Shaping an antibody against a bacterial HMA domain

An arginine on one strand of our target, a bacterial HMA domain-containing protein, meets all three heavy-chain loops of the antibody Fv we start from. Every structure here, and every rise, fall or lack of change in binding, is a computational estimate rather than a measurement.

Here is the target: MLKSIGLEVVGGQRLTCEGCEQRVERLLKTLQGIRQVRAQARNQLIEVLYDAALVEAKAITERLGEIGYHTRVGSST

And here is the starting antibody: VH: EVQLQQSGAELVRPGASVKLSCTASGFTFRSGTMHWVKQRPEQGLEWIGRIDLYDGKTRYAPKFQDKATITADTSSNTAYLQLSSLTSEDTAVYYCTRSYPFGAWRLDYWGQGTTLTVSS VL: DIQMTQTTSSLSASLGDRVTISCRASQDIIGLVNWYQQKPDGTVKLLIYYADNLHSGVPSRFSGSGSGTDYSLTISNLEQEDIATYFCQQILDDPYTFGGGTKVEIK

The predicted pose of the binder on its target:
């Protein structure tokens, strides 16, 4: 079952460039069950499509935390 | 409310160029992505390409790489599709449609379509 | 390019029928498919995204299913307003190609 999660980057460490975006995208794709990732420095948003049978949303946020990105579940409004 | 208002029908000659417009309202324009889709009368929908409305980066389907140019003007909340070297194969209805956070991989609002007729 | 095939170009059904529209991808698309409705006046709306997620405001009689290469849109109780053409779209890889469409008519 595919689910999506939208994350806002918060805290001191921010996405600053395309290199940071690509690094986040590559990092998350190492988790089994990740289907699509889009990270955008311009709005500090990370969107992830994942297979909920293979990966939990908490694993996604924890992996981001391992490289210093604090996130919260975001609103697109 | 989100609205995508497209320009009116066009009748043009083969070999000419045309520029179709799509004016957006009801959302933060620069946060979105605008897509263009072609529908010929006897065929289904064809994805032409997209433009990131913040930085202007584009992506095209290979079939349209040398036919279409997608641009946007953030001051008027308008995206454009320019089609060059028109032939009868370009006669179609053209839609603009958006994707928006947190829905990067779905087209949630569509314009009403613009009919282009290429005729001598 | 990933090709999306809707073998049935049109179908006729009675009001109240259960209608199933099929879509096949040329490769495994791992559930990365959307469904759109185009009314006779040309109006296009998103119905289902990511295989089986119902878009906001879409009636619950619409549902999506499938896996691998084979996907379906189901209308559990056909209503007059469901007369339209239905398109699948893959979102695995650019270009995000559409199926050829399935027109649903009332017989």
């Amino acid at each position: 079952m595919l689910k999506s999660i939208g994350l806002e980057v918060v805290g001191g460490q921010r996405l600053t460039c395309e290199g940071c975006e690509q690094r986040v995208e590559r990092l998350l794709k190492t988790l089994q069950g990740i289907r699509q990732v889009r990270a955008q420095a311009r709005n500090q948003l990370i969107e992830v499509l994942y297979d909920a049978a293979l990966v939990e949303a908490k694993a996604i946020t924890e992996r981001l935390g391992e490289i210093g990105y604090h996130t919260r579940v975001g609103s697109s409004t | 409310e989100v609205q995508l208002q497209q320009s009116g029908a066009e009748l043009v000659r083969p070999g000419a160029s045309v520029k179709l417009s799509c004016t957006a309202s009801g959302f933060t324009f620069r946060s979105g992505t605008m897509h263009w889709v072609k529908q010929r009368p006897e065929q289904g929908l064809e994805w032409i390409g997209r433009i990131d409305l913040y930085d202007g980066k584009t992506r095209y389907a290979p079939k349209f790489q040398d036919k279409a140019t997608i641009t946007a003007d953030t001051s008027s909340n308008t995206a454009y599709l320019q089609l060059s070297s028109l032939t009868s194969e370009d006669t179609a209805v053209y839609y603009c449609t958006r994707s928006y956070p947190f829905g990067a991989w779905r087209l949630d609002y569509w314009g009403q379509g613009t009919t282009l007729t290429v005729s001598s | 390019d990933i090709q999306m095939t809707q073998t049935t170009s049109s179908l006729s059904a009675s009001l109240g029928d259960r209608v199933t529209i099929s879509c096949r991808a040329s490769q495994d698309i791992i559930g990365l498919v959307n469904w759109y409705q185009q009314k006779p006046d040309g109006t296009v709306k998103l119905l289902i995204y990511y295989a089986d997620n119902l878009h906001s405001g879409v009636p619950s009689r619409f549902s999506g299913s499938g896996s691998g290469t084979d996907y379906s849109l189901t209308i559990s109780n056909l209503e007059q307003e469901d007369i339209a053409t239905y398109f699948c779209q893959q979102i695995l890889d650019d270009p995000y190609t559409f199926g050829g469409g399935t027109k649903v008519e009332i017989k």

Numbering is sequential along each chain. Antibody residues carry HC or LC, for heavy or light chain; unlabelled residues are the target's. Our arginine, Arg38, forms a salt bridge with HC Asp52 and lies against HC Ala104 and HC Trp105. We compare each variant with the reference, the best design so far.

We begin with HC F102E, in CDR-H3, which our model estimates greatly diminishes binding. The phenylalanine rests on Gly6, Leu45, Glu47 and the stretch from Gly74 to Ser76. With glutamate, no reliable complex emerges, plausibly because a broad ring gives way to a negative charge near Glu47.

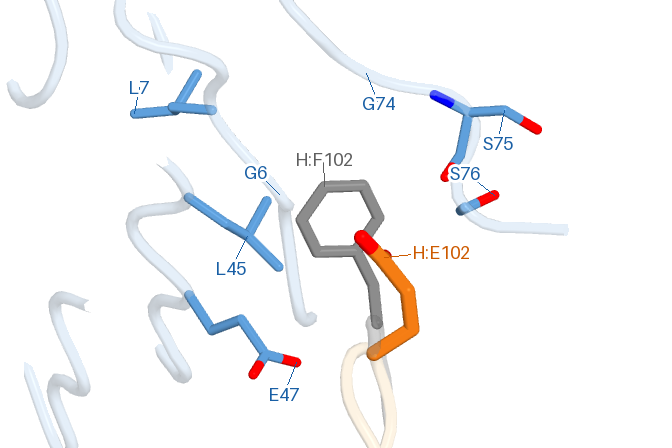
HC F102E, with the old side chain gray, the new one orange, and target residues including Gly6, Leu45 and Glu47 blue. Each close-up shows one of several predicted models, with close polar atoms joined by dashes; the text goes by what most predictions agree on, which may be fewer bonds.

The predicted effect of HC R30N with HC Y100S is negative. HC Arg30 only grazes Arg42, and neither HC Tyr100 nor either replacement holds a steady contact. Yet HC Asp52 loses its bridge to Arg42, HC Pro101 leaves Leu45, and HC Phe102 leaves Glu47. One or both original residues may support the loops indirectly.

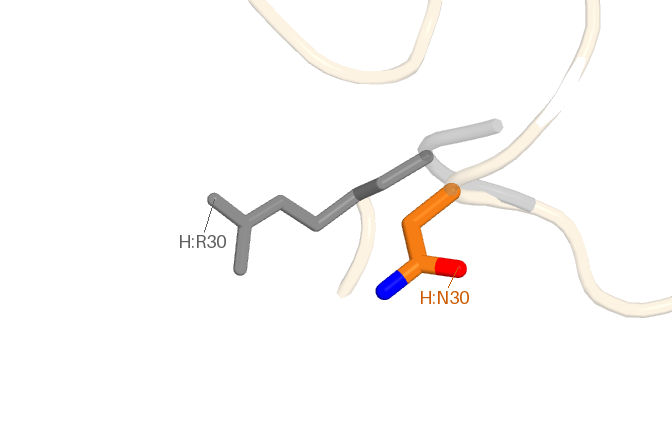
HC R30N, with no target residue near enough to draw.

The LC N53D variant's modelled grip is looser than before. Asparagine and aspartate both merely brush Leu2 from CDR-L2, so the contacts leave this loss unexplained.

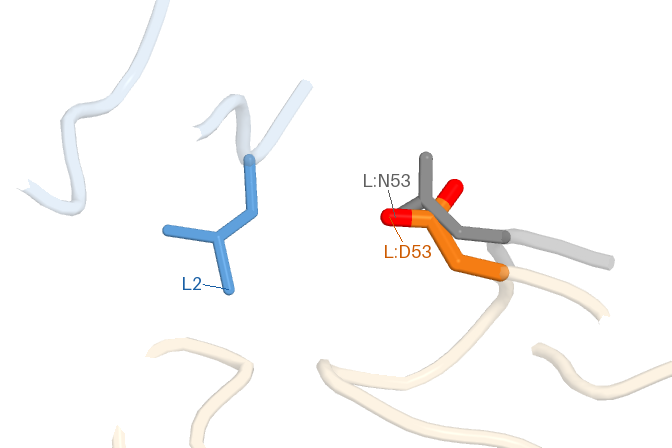
LC N53D beside target Leu2.

Our model estimates that HC G32H sharply diminishes binding. This CDR-H1 glycine scarcely reaches Arg42, and with histidine the antibody cannot be placed confidently. Perhaps the loop has no room for a ring.

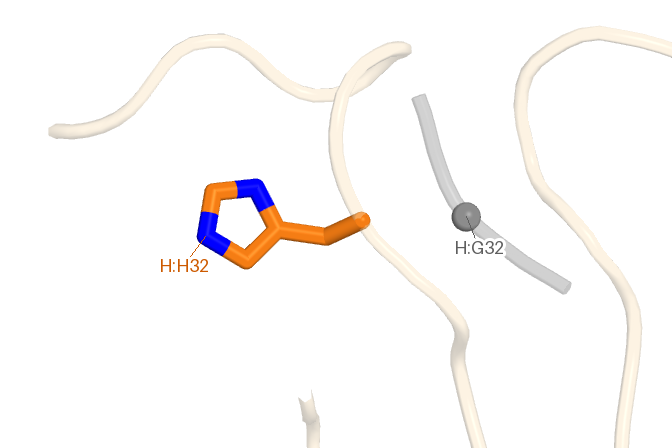
HC G32H, with no target residue within drawing range.

The computed effect of HC P101V is positive. Valine keeps proline's contact with Leu45 and adds a backbone hydrogen bond to Arg38. Elsewhere, HC Asp55 gains a salt bridge to Arg42, and LC Leu32 reaches Leu49. Releasing proline's backbone constraint may let CDR-H3 settle better. This becomes our reference.

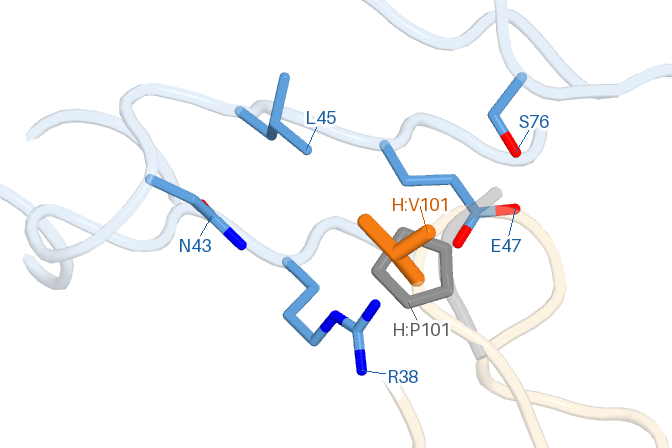
HC P101V among target Arg38, Leu45 and Glu47.

With HC F102Y and LC Y50W together, the expected grip is far looser. HC Phe102 covers the patch around Gly6 and Leu45, while LC Tyr50 lies against Leu2 and Leu49. The enlarged pair yields no dependable pose; either ring might crowd its site.

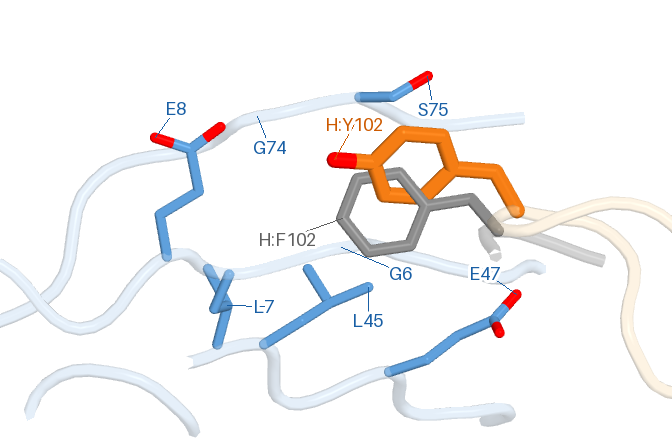
HC F102Y near target Gly6, Leu45 and Glu47.

Our model estimates that HC Y54V leaves binding about the same. In CDR-H2, tyrosine leans on Arg42, whereas valine touches Gln40, Arg42 and Asn43 and makes a backbone hydrogen bond to Arg42. HC Asp52 gains a hydrogen bond to Gln40, but it and HC Asp55 lose their bridges to Arg42. The exchanges seem to cancel, and the reference stands.

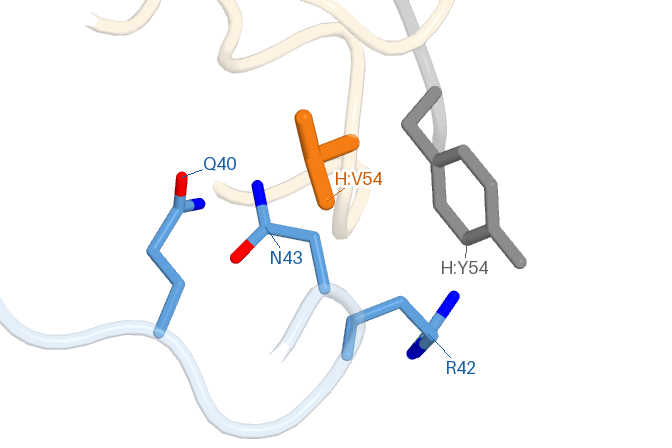
HC Y54V beside target Gln40, Arg42 and Asn43.

The predicted effect of HC Y54R is strongly negative. Where tyrosine lay against Arg42, we now have another positive charge, and no trustworthy complex. Since neutral valine is tolerated, repulsion is a reasonable explanation.

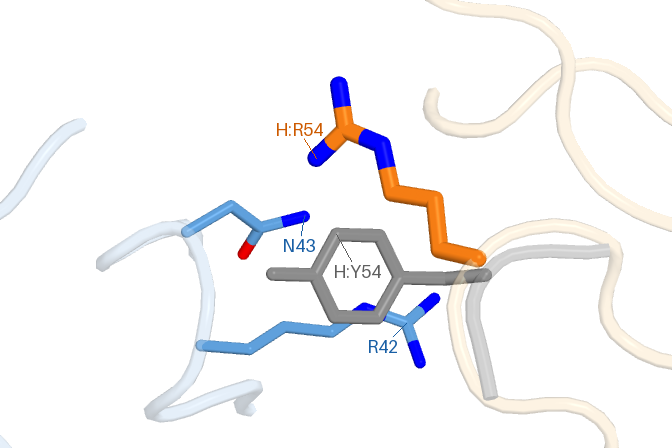
HC Y54R, laid onto the earlier pose, near target Arg42 and Asn43.

Combine HC Y54V with LC D52S, and the modelled grip is tighter than before. Valine repeats its exchange of contacts around Gln40 and Arg42. LC Asp52 skims Met1 and Leu2, while serine skims only Met1. Because valine alone was neutral, the serine appears to tip the balance, though its sparse contacts do not show how. Both mutations enter the reference.

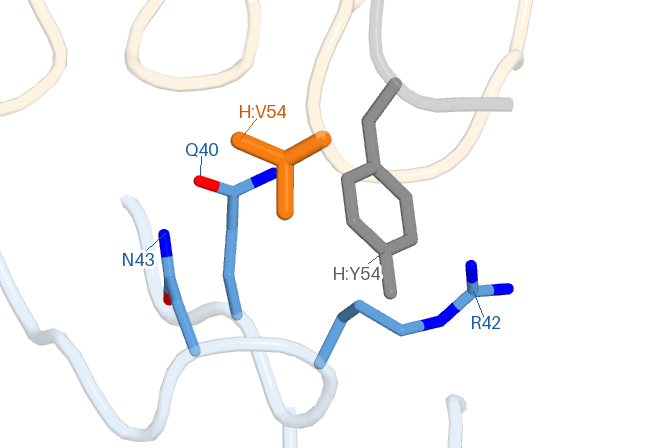
HC Y54V with target Gln40, Arg42 and Asn43.

Our model estimates that LC I30D greatly diminishes binding. The CDR-L1 isoleucine rests against Arg35; aspartate keeps that contact and adds a salt bridge, while HC Asp55 comes against Arg42. Those gains do not explain the result. Possibly the ion pair cannot repay the cost of stripping water from aspartate.

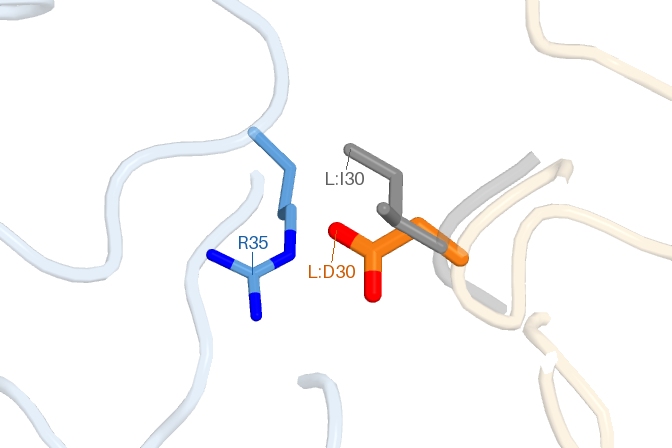
LC I30D beside target Arg35.

The computed effect of HC A104N is strongly negative. Alanine sits against Arg38 and has a backbone hydrogen bond to Glu47. Asparagine gives no reliable pose, perhaps because its short polar side chain finds no suitable partners here.

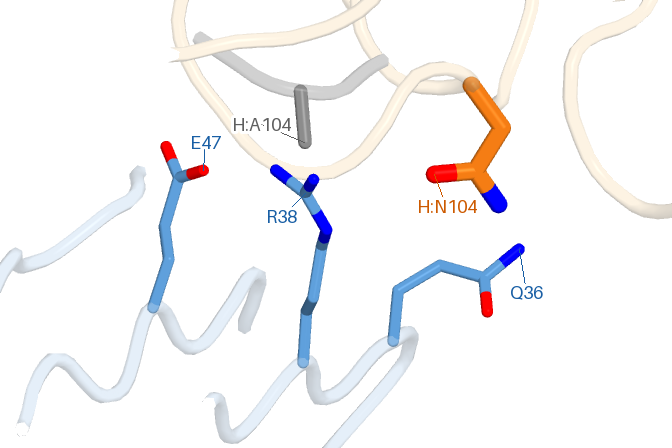
HC A104N, laid onto the earlier pose, near target Gln36, Arg38 and Glu47.

With HC D52K and LC Y96R, the predicted grip is far looser. HC Asp52 pairs with Arg38 and hydrogen bonds to Gln40, whereas LC Tyr96 has no lasting contact. The variant's placement is uncertain. Reversing the charge facing Arg38 is the natural suspect, but we cannot separate the two mutations.

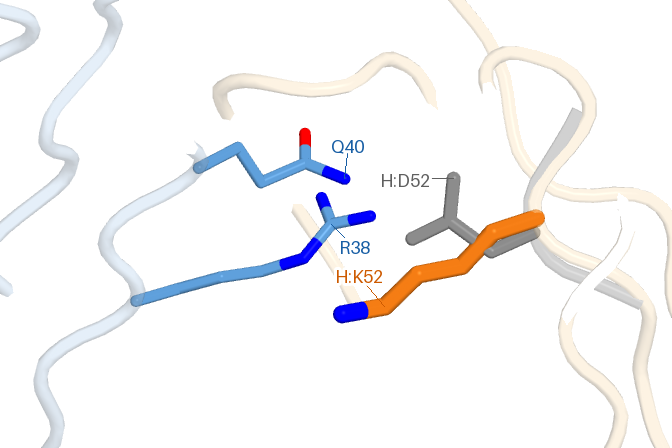
HC D52K, laid onto the earlier pose, near target Arg38 and Gln40.

Our model estimates that HC K57N with HC F102T severely diminishes binding. We remove both the lysine that bridges to Glu18, on a target helix, and the ring covering Gly6 and Leu45. No convincing complex remains, and either loss could be responsible.

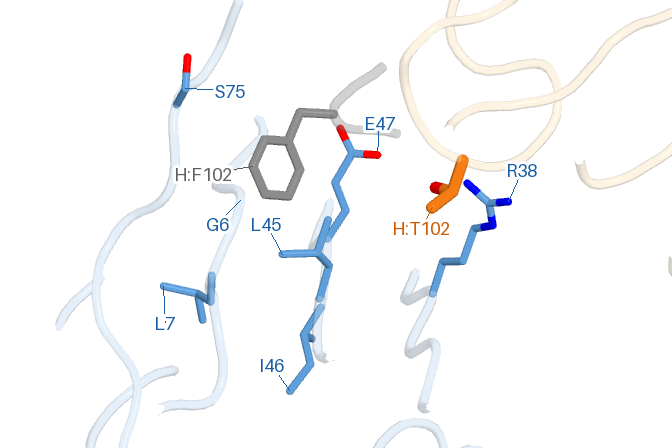
HC F102T, laid onto the earlier pose, near target Gly6, Leu45 and Glu47.

The expected effect of HC V54Y with LC I30Y is negative. The restored HC tyrosine touches only Arg42, and the LC tyrosine meets Arg35 as isoleucine did. HC Asp52 trades Arg38 and Gln40 for Arg42, and LC Leu32 leaves Leu49. New backbone hydrogen bonds from HC Tyr100 and HC Val101 to Arg38 apparently fail to compensate.

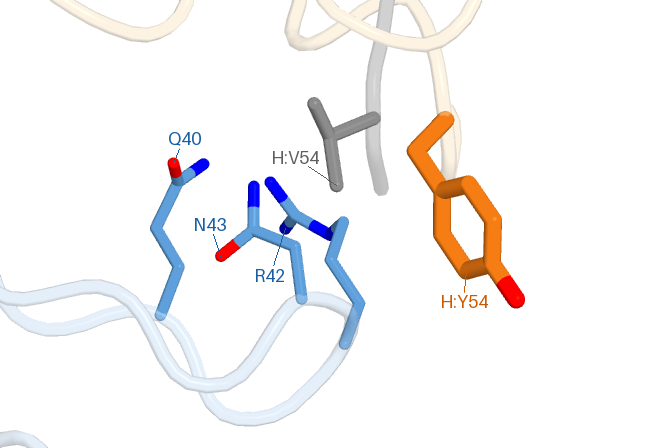
HC V54Y beside target Gln40, Arg42 and Asn43.

The HC A104Y variant's predicted grip is tighter than before. Tyrosine retains alanine's contact with Arg38 and the backbone bond to Glu47. HC Asp55 gains a hydrogen bond to Gln40, while LC Leu32 loses Leu49. An aromatic face can lie favorably against arginine's flat, charged end, which may explain why tyrosine differs from asparagine. We carry it forward.

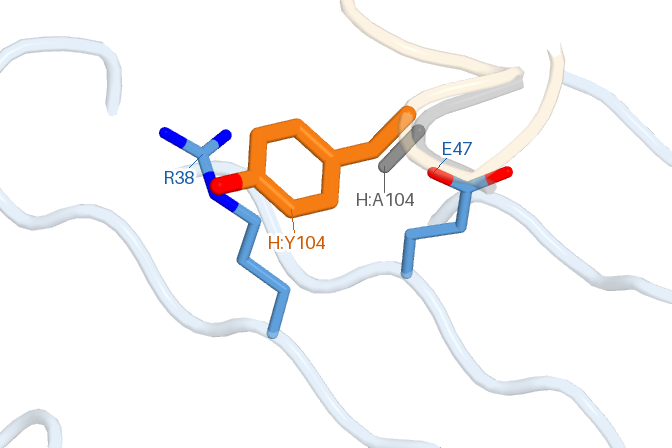
HC A104Y with target Arg38 and Glu47.

Our model estimates that HC G103H diminishes binding. Glycine makes a backbone hydrogen bond to Glu47; histidine only brushes Glu47 and Ser4, and HC Asp55 loses Gln40. HC Arg106 gains a hydrogen bond to Ser4, and HC Arg30 no longer sits near the like-charged Arg42, but glycine's close approach seems to matter more.

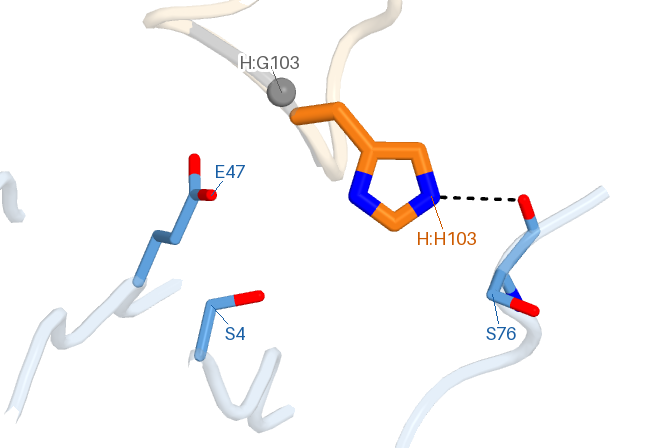
HC G103H near target Ser4, Glu47 and Ser76.

The computed effect of HC V54N with LC L32T is strongly negative. Asparagine touches Arg42, with a backbone hydrogen bond, but gives up valine's contacts with Gln40 and Asn43. HC Asp52 and HC Asp55 also lose Gln40. Where LC Leu32 nestled against Arg35 and Gln36, threonine only grazes Leu2, Arg35 and Leu49. Thinner packing at either site could contribute.

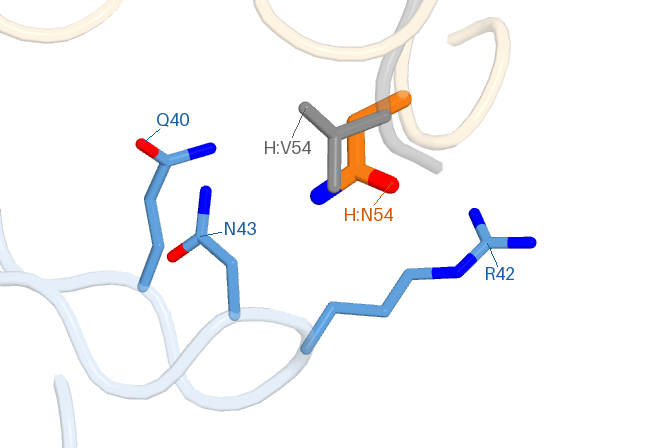
HC V54N beside target Gln40, Arg42 and Asn43.

With HC Y104D and LC Y49W, the modelled grip is far looser. Aspartate removes the ring against Arg38 and brings negative charge near Glu47, while tryptophan enlarges a framework residue that hardly reaches Thr77. Without a dependable pose or separate variants, we cannot apportion the loss.

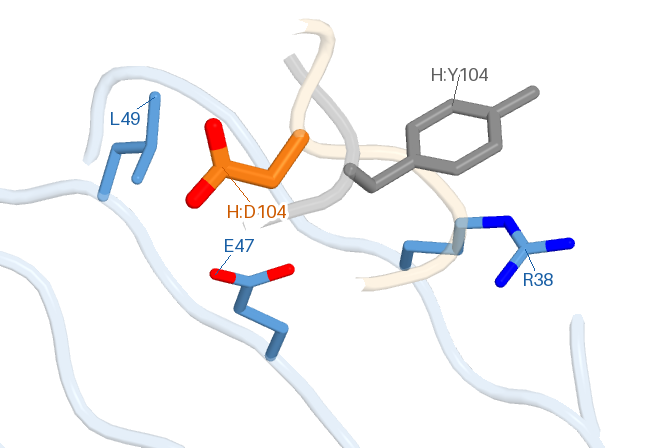
HC Y104D, laid onto the earlier pose, near target Arg38, Glu47 and Leu49.

Our best design therefore carries HC Y54V, HC P101V, HC A104Y and LC D52S. It is predicted to bind far better than the start, with a confidently modelled interface.

Here is its sequence: VH: EVQLQQSGAELVRPGASVKLSCTASGFTFRSGTMHWVKQRPEQGLEWIGRIDLVDGKTRYAPKFQDKATITADTSSNTAYLQLSSLTSEDTAVYYCTRSYVFGYWRLDYWGQGTTLTVSS VL: DIQMTQTTSSLSASLGDRVTISCRASQDIIGLVNWYQQKPDGTVKLLIYYASNLHSGVPSRFSGSGSGTDYSLTISNLEQEDIATYFCQQILDDPYTFGGGTKVEIK

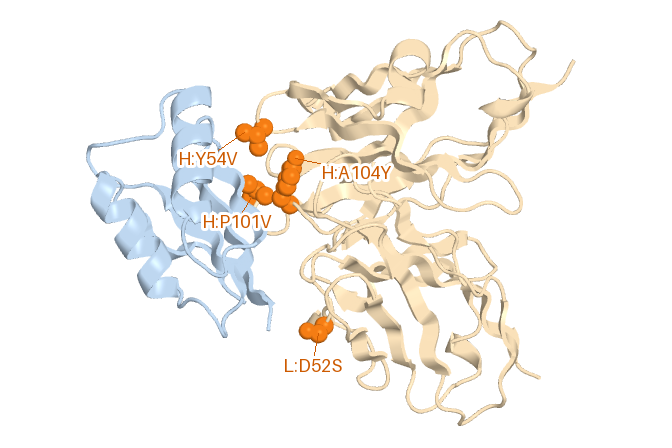
The whole final complex, with the target pale blue, the antibody pale orange and the changed side chains as orange spheres.

So what does this target want? Around Arg38, the predictions favor an acid at HC 52 and a tyrosine ring at HC 104, alongside HC Trp105, which spans the strands but was never varied. They favor valine at HC 101 and phenylalanine at HC 102 against Leu45, with glycine at HC 103 bringing the backbone to Glu47. Valine or tyrosine serves at HC 54, and HC Lys57 supplies the charge opposite Glu18.

On the light chain, the favored design keeps aliphatic LC Ile30 and LC Leu32 against Arg35, LC Tyr50 over Leu2 and Leu49, neutral polar residues at LC 52 and LC 53, and backbone bonds from LC Ile91 and LC Leu92 to Gln36. The predictions argue against new positive charge facing Arg38 or Arg42, bulky replacements for HC Gly32 or HC Gly103, short polar side chains at HC 104, and acids at HC 102, LC 53 or LC 30, even where a salt bridge is on offer.